The starting design is a 94-residue minibinder against the outer membrane protein assembly factor BamE from Parvibium lacunae.

Target sequence: MGILAWLLGGCSDLARELDPFMQLKSGMSGAQVIDKVGPPQYQQAMPTGEIRWDYTLGPEGQQNYFLWFDGTLNFQRLEPLLSRQNFSQIHTGMTAMAVREKLGPYFYERVYPFKEGVTREWRFADTPSSQTELFYIEFDAQERVQATGYRPDPRQEHG

Starting binder sequence: MIYIFINPFGDGPLIILPDGKVIKVKLPDGEEVENLTVEEAKERLKEDFEEVVKTLKKAGVSEKTIEKAKKLFEEKLKKYKDPEKEQIFLKVPE

All structures and binding effects described here are computed, and it would take experiments to confirm them.

The binder lays its strands across a largely hydrophobic surface. Its Phe5 sits among target Ile34, Pro40, Gln43 and Trp53, its Tyr3 and Phe89 rest on target Ile34 and Pro39 respectively, and its Leu14, Ile16 and Val22 gather around target Leu73. Binder loop residues Asn7, Asp11 and Gln87 hydrogen-bond to the backbone of the target strand running from Gln41 to Ala45. Each step mutates the reference, meaning the best design so far, and is judged against it.

## Step 1: D11N and Q87M

With D11N and Q87M, computed binding goes up, and the variant becomes the reference. Binder Asn11 keeps the aspartate's hydrogen bond to the backbone of target Ala45 and adds packing against Gln44. Binder Met87 gives up the glutamine's bond to the backbone of target Gln43, but retains the main-chain bond with Gln41 and extends its packing to Pro40. Elsewhere, the backbone of binder Gly12 gains a bond to target Gln43. Fuller coverage of this strand probably helps, though neither mutation can be credited alone.

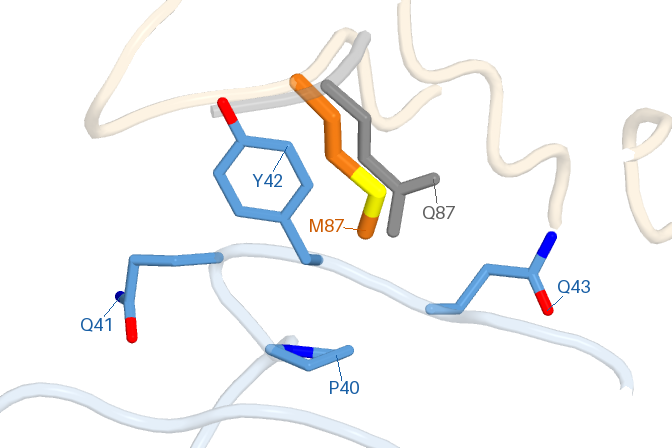
Q87M is shown with the old side chain in gray, the new one in orange, and target Pro40, Gln41, Tyr42 and Gln43 in blue. In every panel, a dashed line is a polar contact in that particular model; the discussion ignores those that don't recur across predictions.

## Step 2: N7Q and F9K

The pair N7Q and F9K sends computed binding down, so the reference stays. Binder Gln7 reproduces the asparagine's contacts with target Tyr42 and the Gln43 backbone. Binder Lys9 only grazes Tyr42, where phenylalanine lay against the ring, and binder Lys24 loses a hydrogen bond to the backbone of target Gly49. Exchanging a hydrophobic side chain for a charged one at position 9 is a plausible cost.

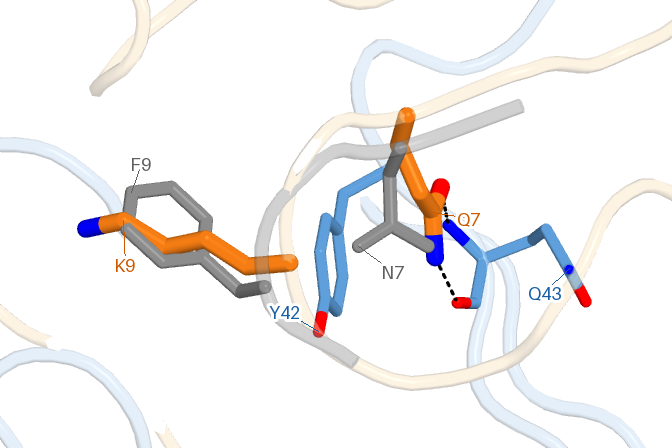
N7Q and F9K are shown beside target Tyr42 and Gln43.

## Step 3: F5Y, N7K, L14V and K85R

When F5Y, N7K, L14V and K85R are combined, computed binding goes down sharply, and none is kept. The variant has no reliable placement on the target, so only the old contacts offer clues. Tyrosine would bring a hydroxyl into the mostly nonpolar site by target Pro40 and Trp53, and valine would have less reach toward Leu73. The bond from binder Asn7 to the target backbone is also at risk, as is the packing of binder Lys85 on target Tyr106.

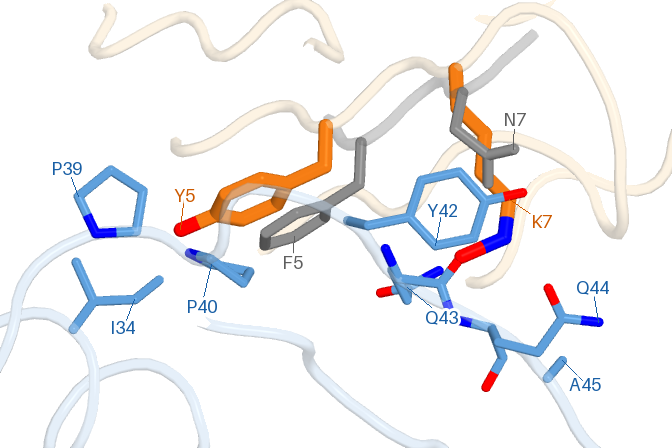
F5Y and N7K are shown with target residues including Ile34, Pro40, Tyr42 and Gln43.

## Step 4: G12H, N35I and E86V

G12H, N35I and E86V take computed binding far down, leaving the reference unchanged. No dependable bound structure emerges. In the reference, binder Gly12 bonds through its backbone to target Gln43, binder Asn35 bonds to target Glu143, and binder Glu86 just brushes target Gln41. Isoleucine cannot make a side-chain hydrogen bond, and histidine may crowd the loop at position 12, but both explanations are conjecture.

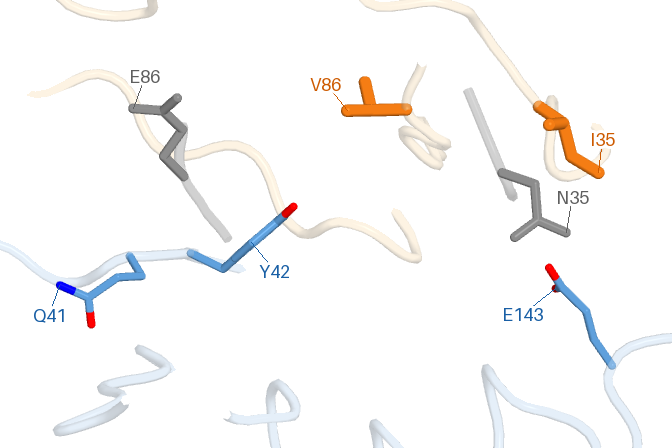
E86V and N35I are shown near target Gln41, Tyr42 and Glu143, with the variant laid onto the reference pose.

## Step 5: G10P, G12N, L17I and E34G

After G10P, G12N, L17I and E34G, computed binding goes down and the set is dropped. Binder Asn12 preserves the backbone bond to target Gln43, so that bond does not require glycine. Binder positions 10 and 17 make no lasting contact before or after, while Gly34 loses the glutamate's packing on target Met97. Binder Phe9 and Leu14 also come away from target Tyr42 and Leu73, which suggests that the mutations alter how the binder sits.

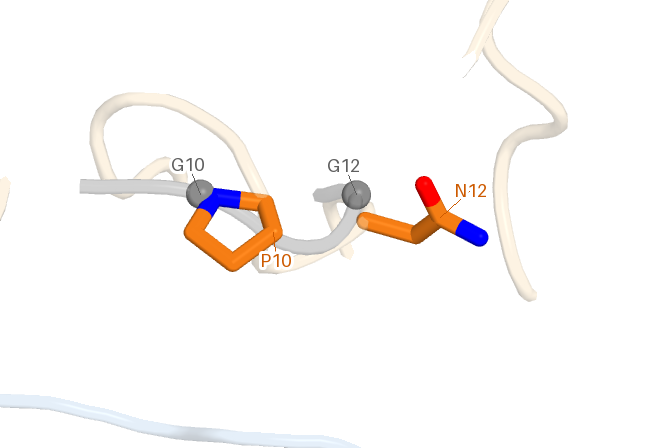
G12N and G10P are shown, with no target residue near enough to be drawn.

## Step 6: F5L, K24R and K85F

With F5L, K24R and K85F, computed binding goes up, and all three enter the reference. Binder Leu5 no longer reaches target Ile34 but still lies against Pro40, Gln43 and Trp53, so this site does not need an aromatic ring. Binder Arg24 trades the lysine's contacts with target Gly49 and Ile51 for a hydrogen bond to Gln43 and packing on Ala45. Binder Phe85 gives up a bond to the target backbone and rests on the rings of target Pro105 and Tyr106.

Binder Tyr3 and Asn7 also gain hydrogen bonds, to target Asp35 and Gln43 respectively. The benefit may come from this wider adjustment as much as from any one side chain.

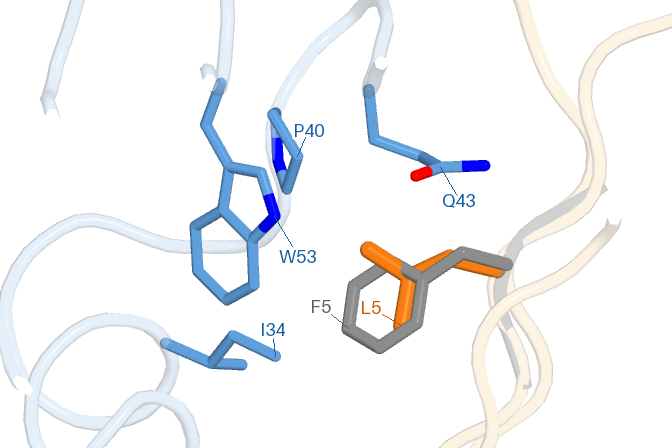
F5L is shown among target Ile34, Pro40, Gln43 and Trp53.

## Step 7: N7Q and E86Q

N7Q and E86Q leave computed binding about level, and the reference stands. Binder Gln7 keeps the contacts with target Tyr42 and the Gln43 backbone but lacks the asparagine's additional bond to Gln43. Binder position 86 goes from a marginal touch on target Gln41 to no steady contact. Binder Phe9 also loses a backbone bond to target Tyr42, so these interactions seem either to be minor or to be offset.

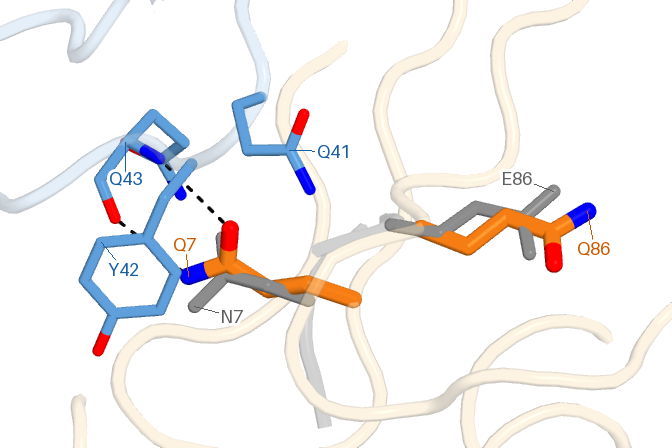
N7Q and E86Q are shown with target Gln41, Tyr42 and Gln43.

## Step 8: E32N and F89Y

Under E32N and F89Y, computed binding goes down, and neither is adopted. Binder position 32 has no stable target contact in either form, and Tyr89 covers target Ile34 and Pro39 just as phenylalanine does. The mutated residues' own contacts therefore do not explain the result. The loss of the hydrogen bond from binder Tyr3 to target Asp35 may contribute, as may placing a hydroxyl beside a nonpolar patch.

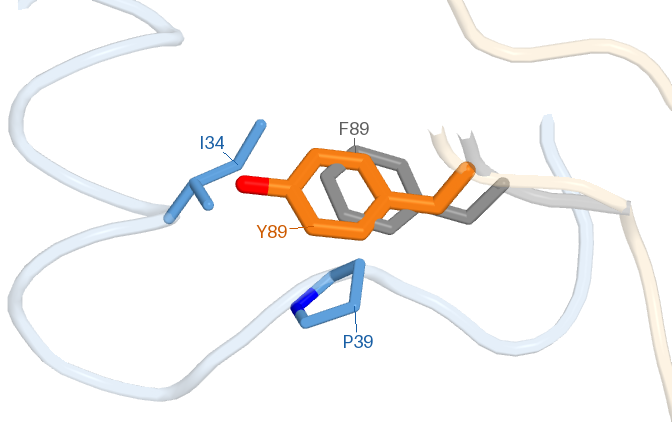
F89Y is shown against target Ile34 and Pro39.

## Step 9: F9K, N35D, F85N and M87N

F9K, N35D, F85N and M87N drive computed binding down steeply, so the reference holds. Binder Asn87 keeps the main-chain bond to target Gln41 but packs only against Tyr42, whereas methionine spans Pro40 through Gln43. Binder Asn85 loses target Tyr106, binder Lys9 loses the backbone bond to target Tyr42, and binder Asp35 loses a faint contact with target Glu143. Three hydrophobic side chains become polar at once, and the reduced packing is a likely cause.

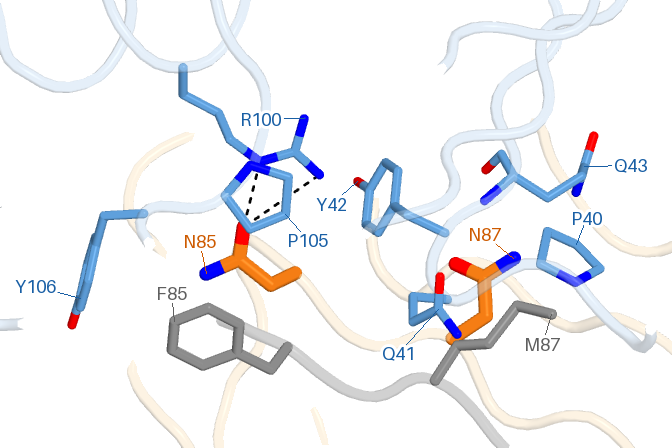
M87N and F85N are shown with target residues including Pro40 through Gln43, Pro105 and Tyr106.

## Step 10: L5K, L14Y and E86K

With L5K, L14Y and E86K, computed binding goes far down and the variant is discarded. Its position on the target is uncertain. In the reference, binder Leu5 and Leu14 both lean on target Trp53, while binder Glu86 hardly meets the target. Lysine at position 5 would put a charge into a hydrophobic site, and tyrosine may be too bulky between target Trp53 and Leu73.

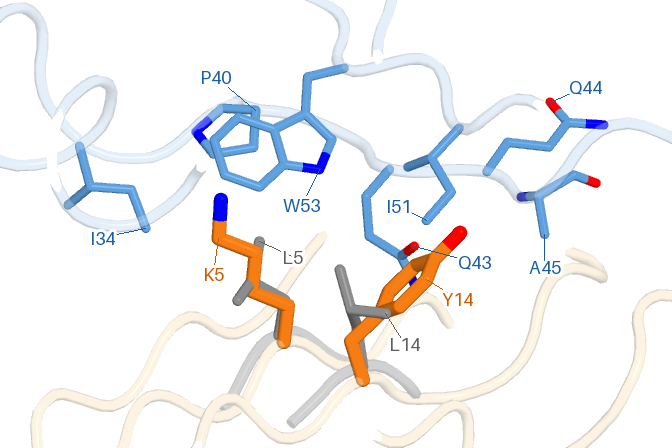
L5K and L14Y are overlaid on the reference pose, near target residues including Ile34, Pro40, Gln43 and Trp53.

## Step 11: N7Q, F9L, L27V and G30S

N7Q, F9L, L27V and G30S bring computed binding up, making a new reference. Binder Gln7 holds target Tyr42 and the Gln43 backbone, and packs against Gln43 in place of the asparagine's extra hydrogen bond. Binder Leu9 only skims Tyr42, and binder Val27 and Ser30 make no persistent target contact. Elsewhere, binder Tyr3 and Ile16 gain packing on the target helix at Asp35 and Gly30, although binder Glu34 approaches the like-charged target Glu143.

The contacts do not clearly explain the gain. Since leucine and lysine at position 9 can both lose most of the contact with target Tyr42, that loss alone is unlikely to account for step 2.

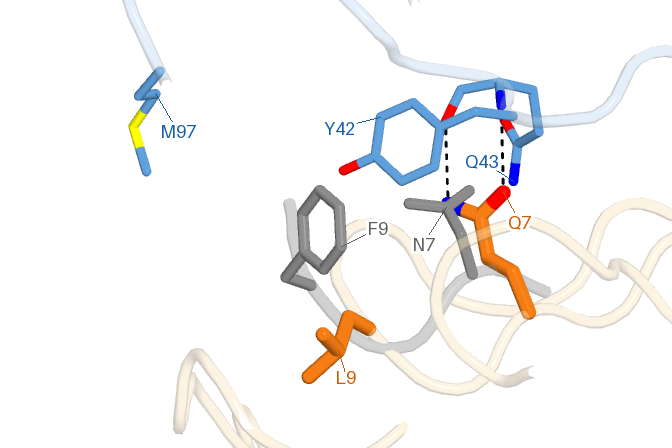
N7Q and F9L are shown with target Tyr42, Gln43 and Met97.

## Step 12: Q7E and N11D

On making Q7E and N11D, computed binding goes down heavily, and the reference keeps its amides. Binder Glu7 loses the bond to the backbone of target Gln43 and most of its packing. Unlike glutamine, a charged glutamate side chain cannot donate a hydrogen bond to a backbone carbonyl. Binder Asp11 still bonds to target Ala45 but leaves Gln44, reversing the change seen in step 1. Two added negative charges appear to suit this strand poorly.

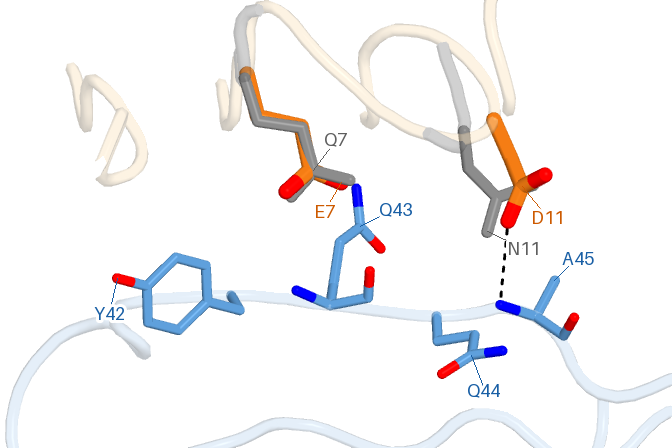
N11D and Q7E are shown along target Tyr42, Gln43, Gln44 and Ala45.

## Step 13: L5W, Q7L and L9F

L5W, Q7L and L9F push computed binding a long way down and are not carried forward. There is no trustworthy pose to inspect. Tryptophan may overfill the space that binder Leu5 occupies by target Pro40 and Trp53, and leucine at position 7 has no amide to offer the target backbone. Phenylalanine at position 9 is present in earlier references, making it the least likely cause.

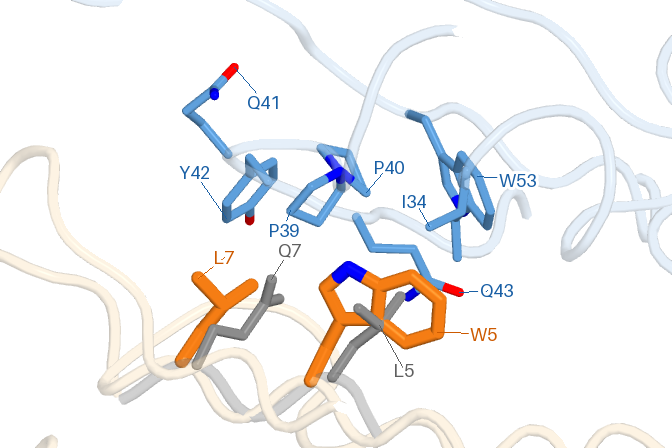
L5W and Q7L are shown with target residues including Pro40, Tyr42, Gln43 and Trp53.

## Step 14: Q7Y, R24D and K91R

With Q7Y, R24D and K91R, computed binding goes down by a wide margin, and the reference remains. The complex cannot be modelled with confidence. Binder Gln7 and Arg24 both hydrogen-bond to target Gln43 in the reference, so a bulky ring and a short acid could undo that arrangement together. Arginine could in principle preserve the salt bridge from binder Lys91 to target Asp35, but its effect is not isolated.

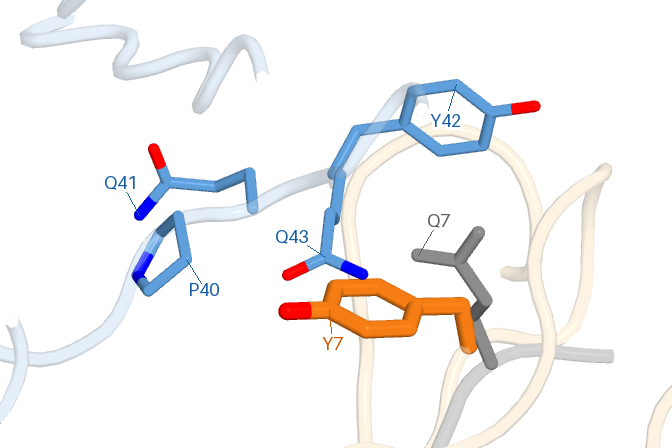
Q7Y is shown beside target Pro40, Gln41, Tyr42 and Gln43.

## Step 15: Y3R, N11I, V22R and E84Y

Y3R, N11I, V22R and E84Y move computed binding down, and the variant is set aside. Binder Arg3 forms a salt bridge with target Asp35 where tyrosine made a hydrogen bond, and binder Arg22 adds a bond to the backbone of target Thr72. However, binder Ile11 loses the bond to target Ala45, binder Gly12 loses its bond to target Gln43, and binder Ile16 leaves target Gly30 and Leu73. Binder Tyr84 finds no steady partner. The new polar contacts apparently do not repay these losses.

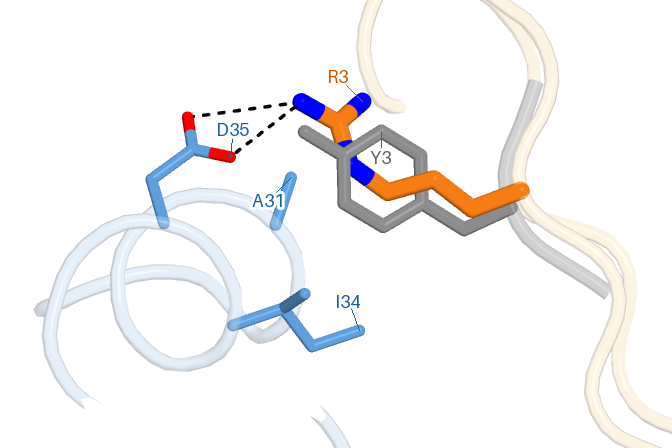
Y3R is shown with target Ala31, Ile34 and Asp35.

## The resulting design and what the target favors

The best design is the reference from step 11, with computed binding far above the start and a confidently predicted interface. It carries F5L, N7Q, F9L, D11N, K24R, L27V, G30S, K85F and Q87M.

Final binder sequence: MIYILIQPLGNGPLIILPDGKVIRVKVPDSEEVENLTVEEAKERLKEDFEEVVKTLKKAGVSEKTIEKAKKLFEEKLKKYKDPEFEMIFLKVPE

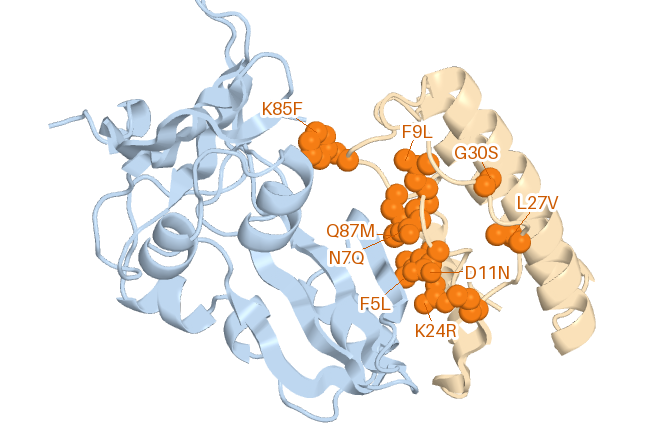
The whole final complex is shown with the target in pale blue, the binder in pale orange, and side chains that differ from the start as orange spheres.

The predictions favor a binder that follows the target strand from Gln41 to Ala45, with Gln43 as the main polar partner. On the binder, that means neutral amides at positions 7 and 11 to bond to the target backbone, supported by the Gly12 backbone and Arg24, and a long nonpolar side chain such as Met87 lying along the strand.

They also favor hydrophobic cover beside it: binder Leu5 on target Pro40 and Trp53, binder Leu14, Ile16 and Val22 around target Leu73, and binder Phe89 on target Ile34 and Pro39. Binder Tyr3 and Lys91 meet target Asp35 with a hydrogen bond and a salt bridge.

The binder changes to avoid, all inferred from mutations made in groups, are a charge or anything larger than phenylalanine at position 5, replacement of the amides at 7 and 11, lysine at 9, an acid at 24, and short polar residues at 85 and 87. An added salt bridge or hydrogen bond is not predicted to pay off when existing backbone bonds and packing are lost along with it.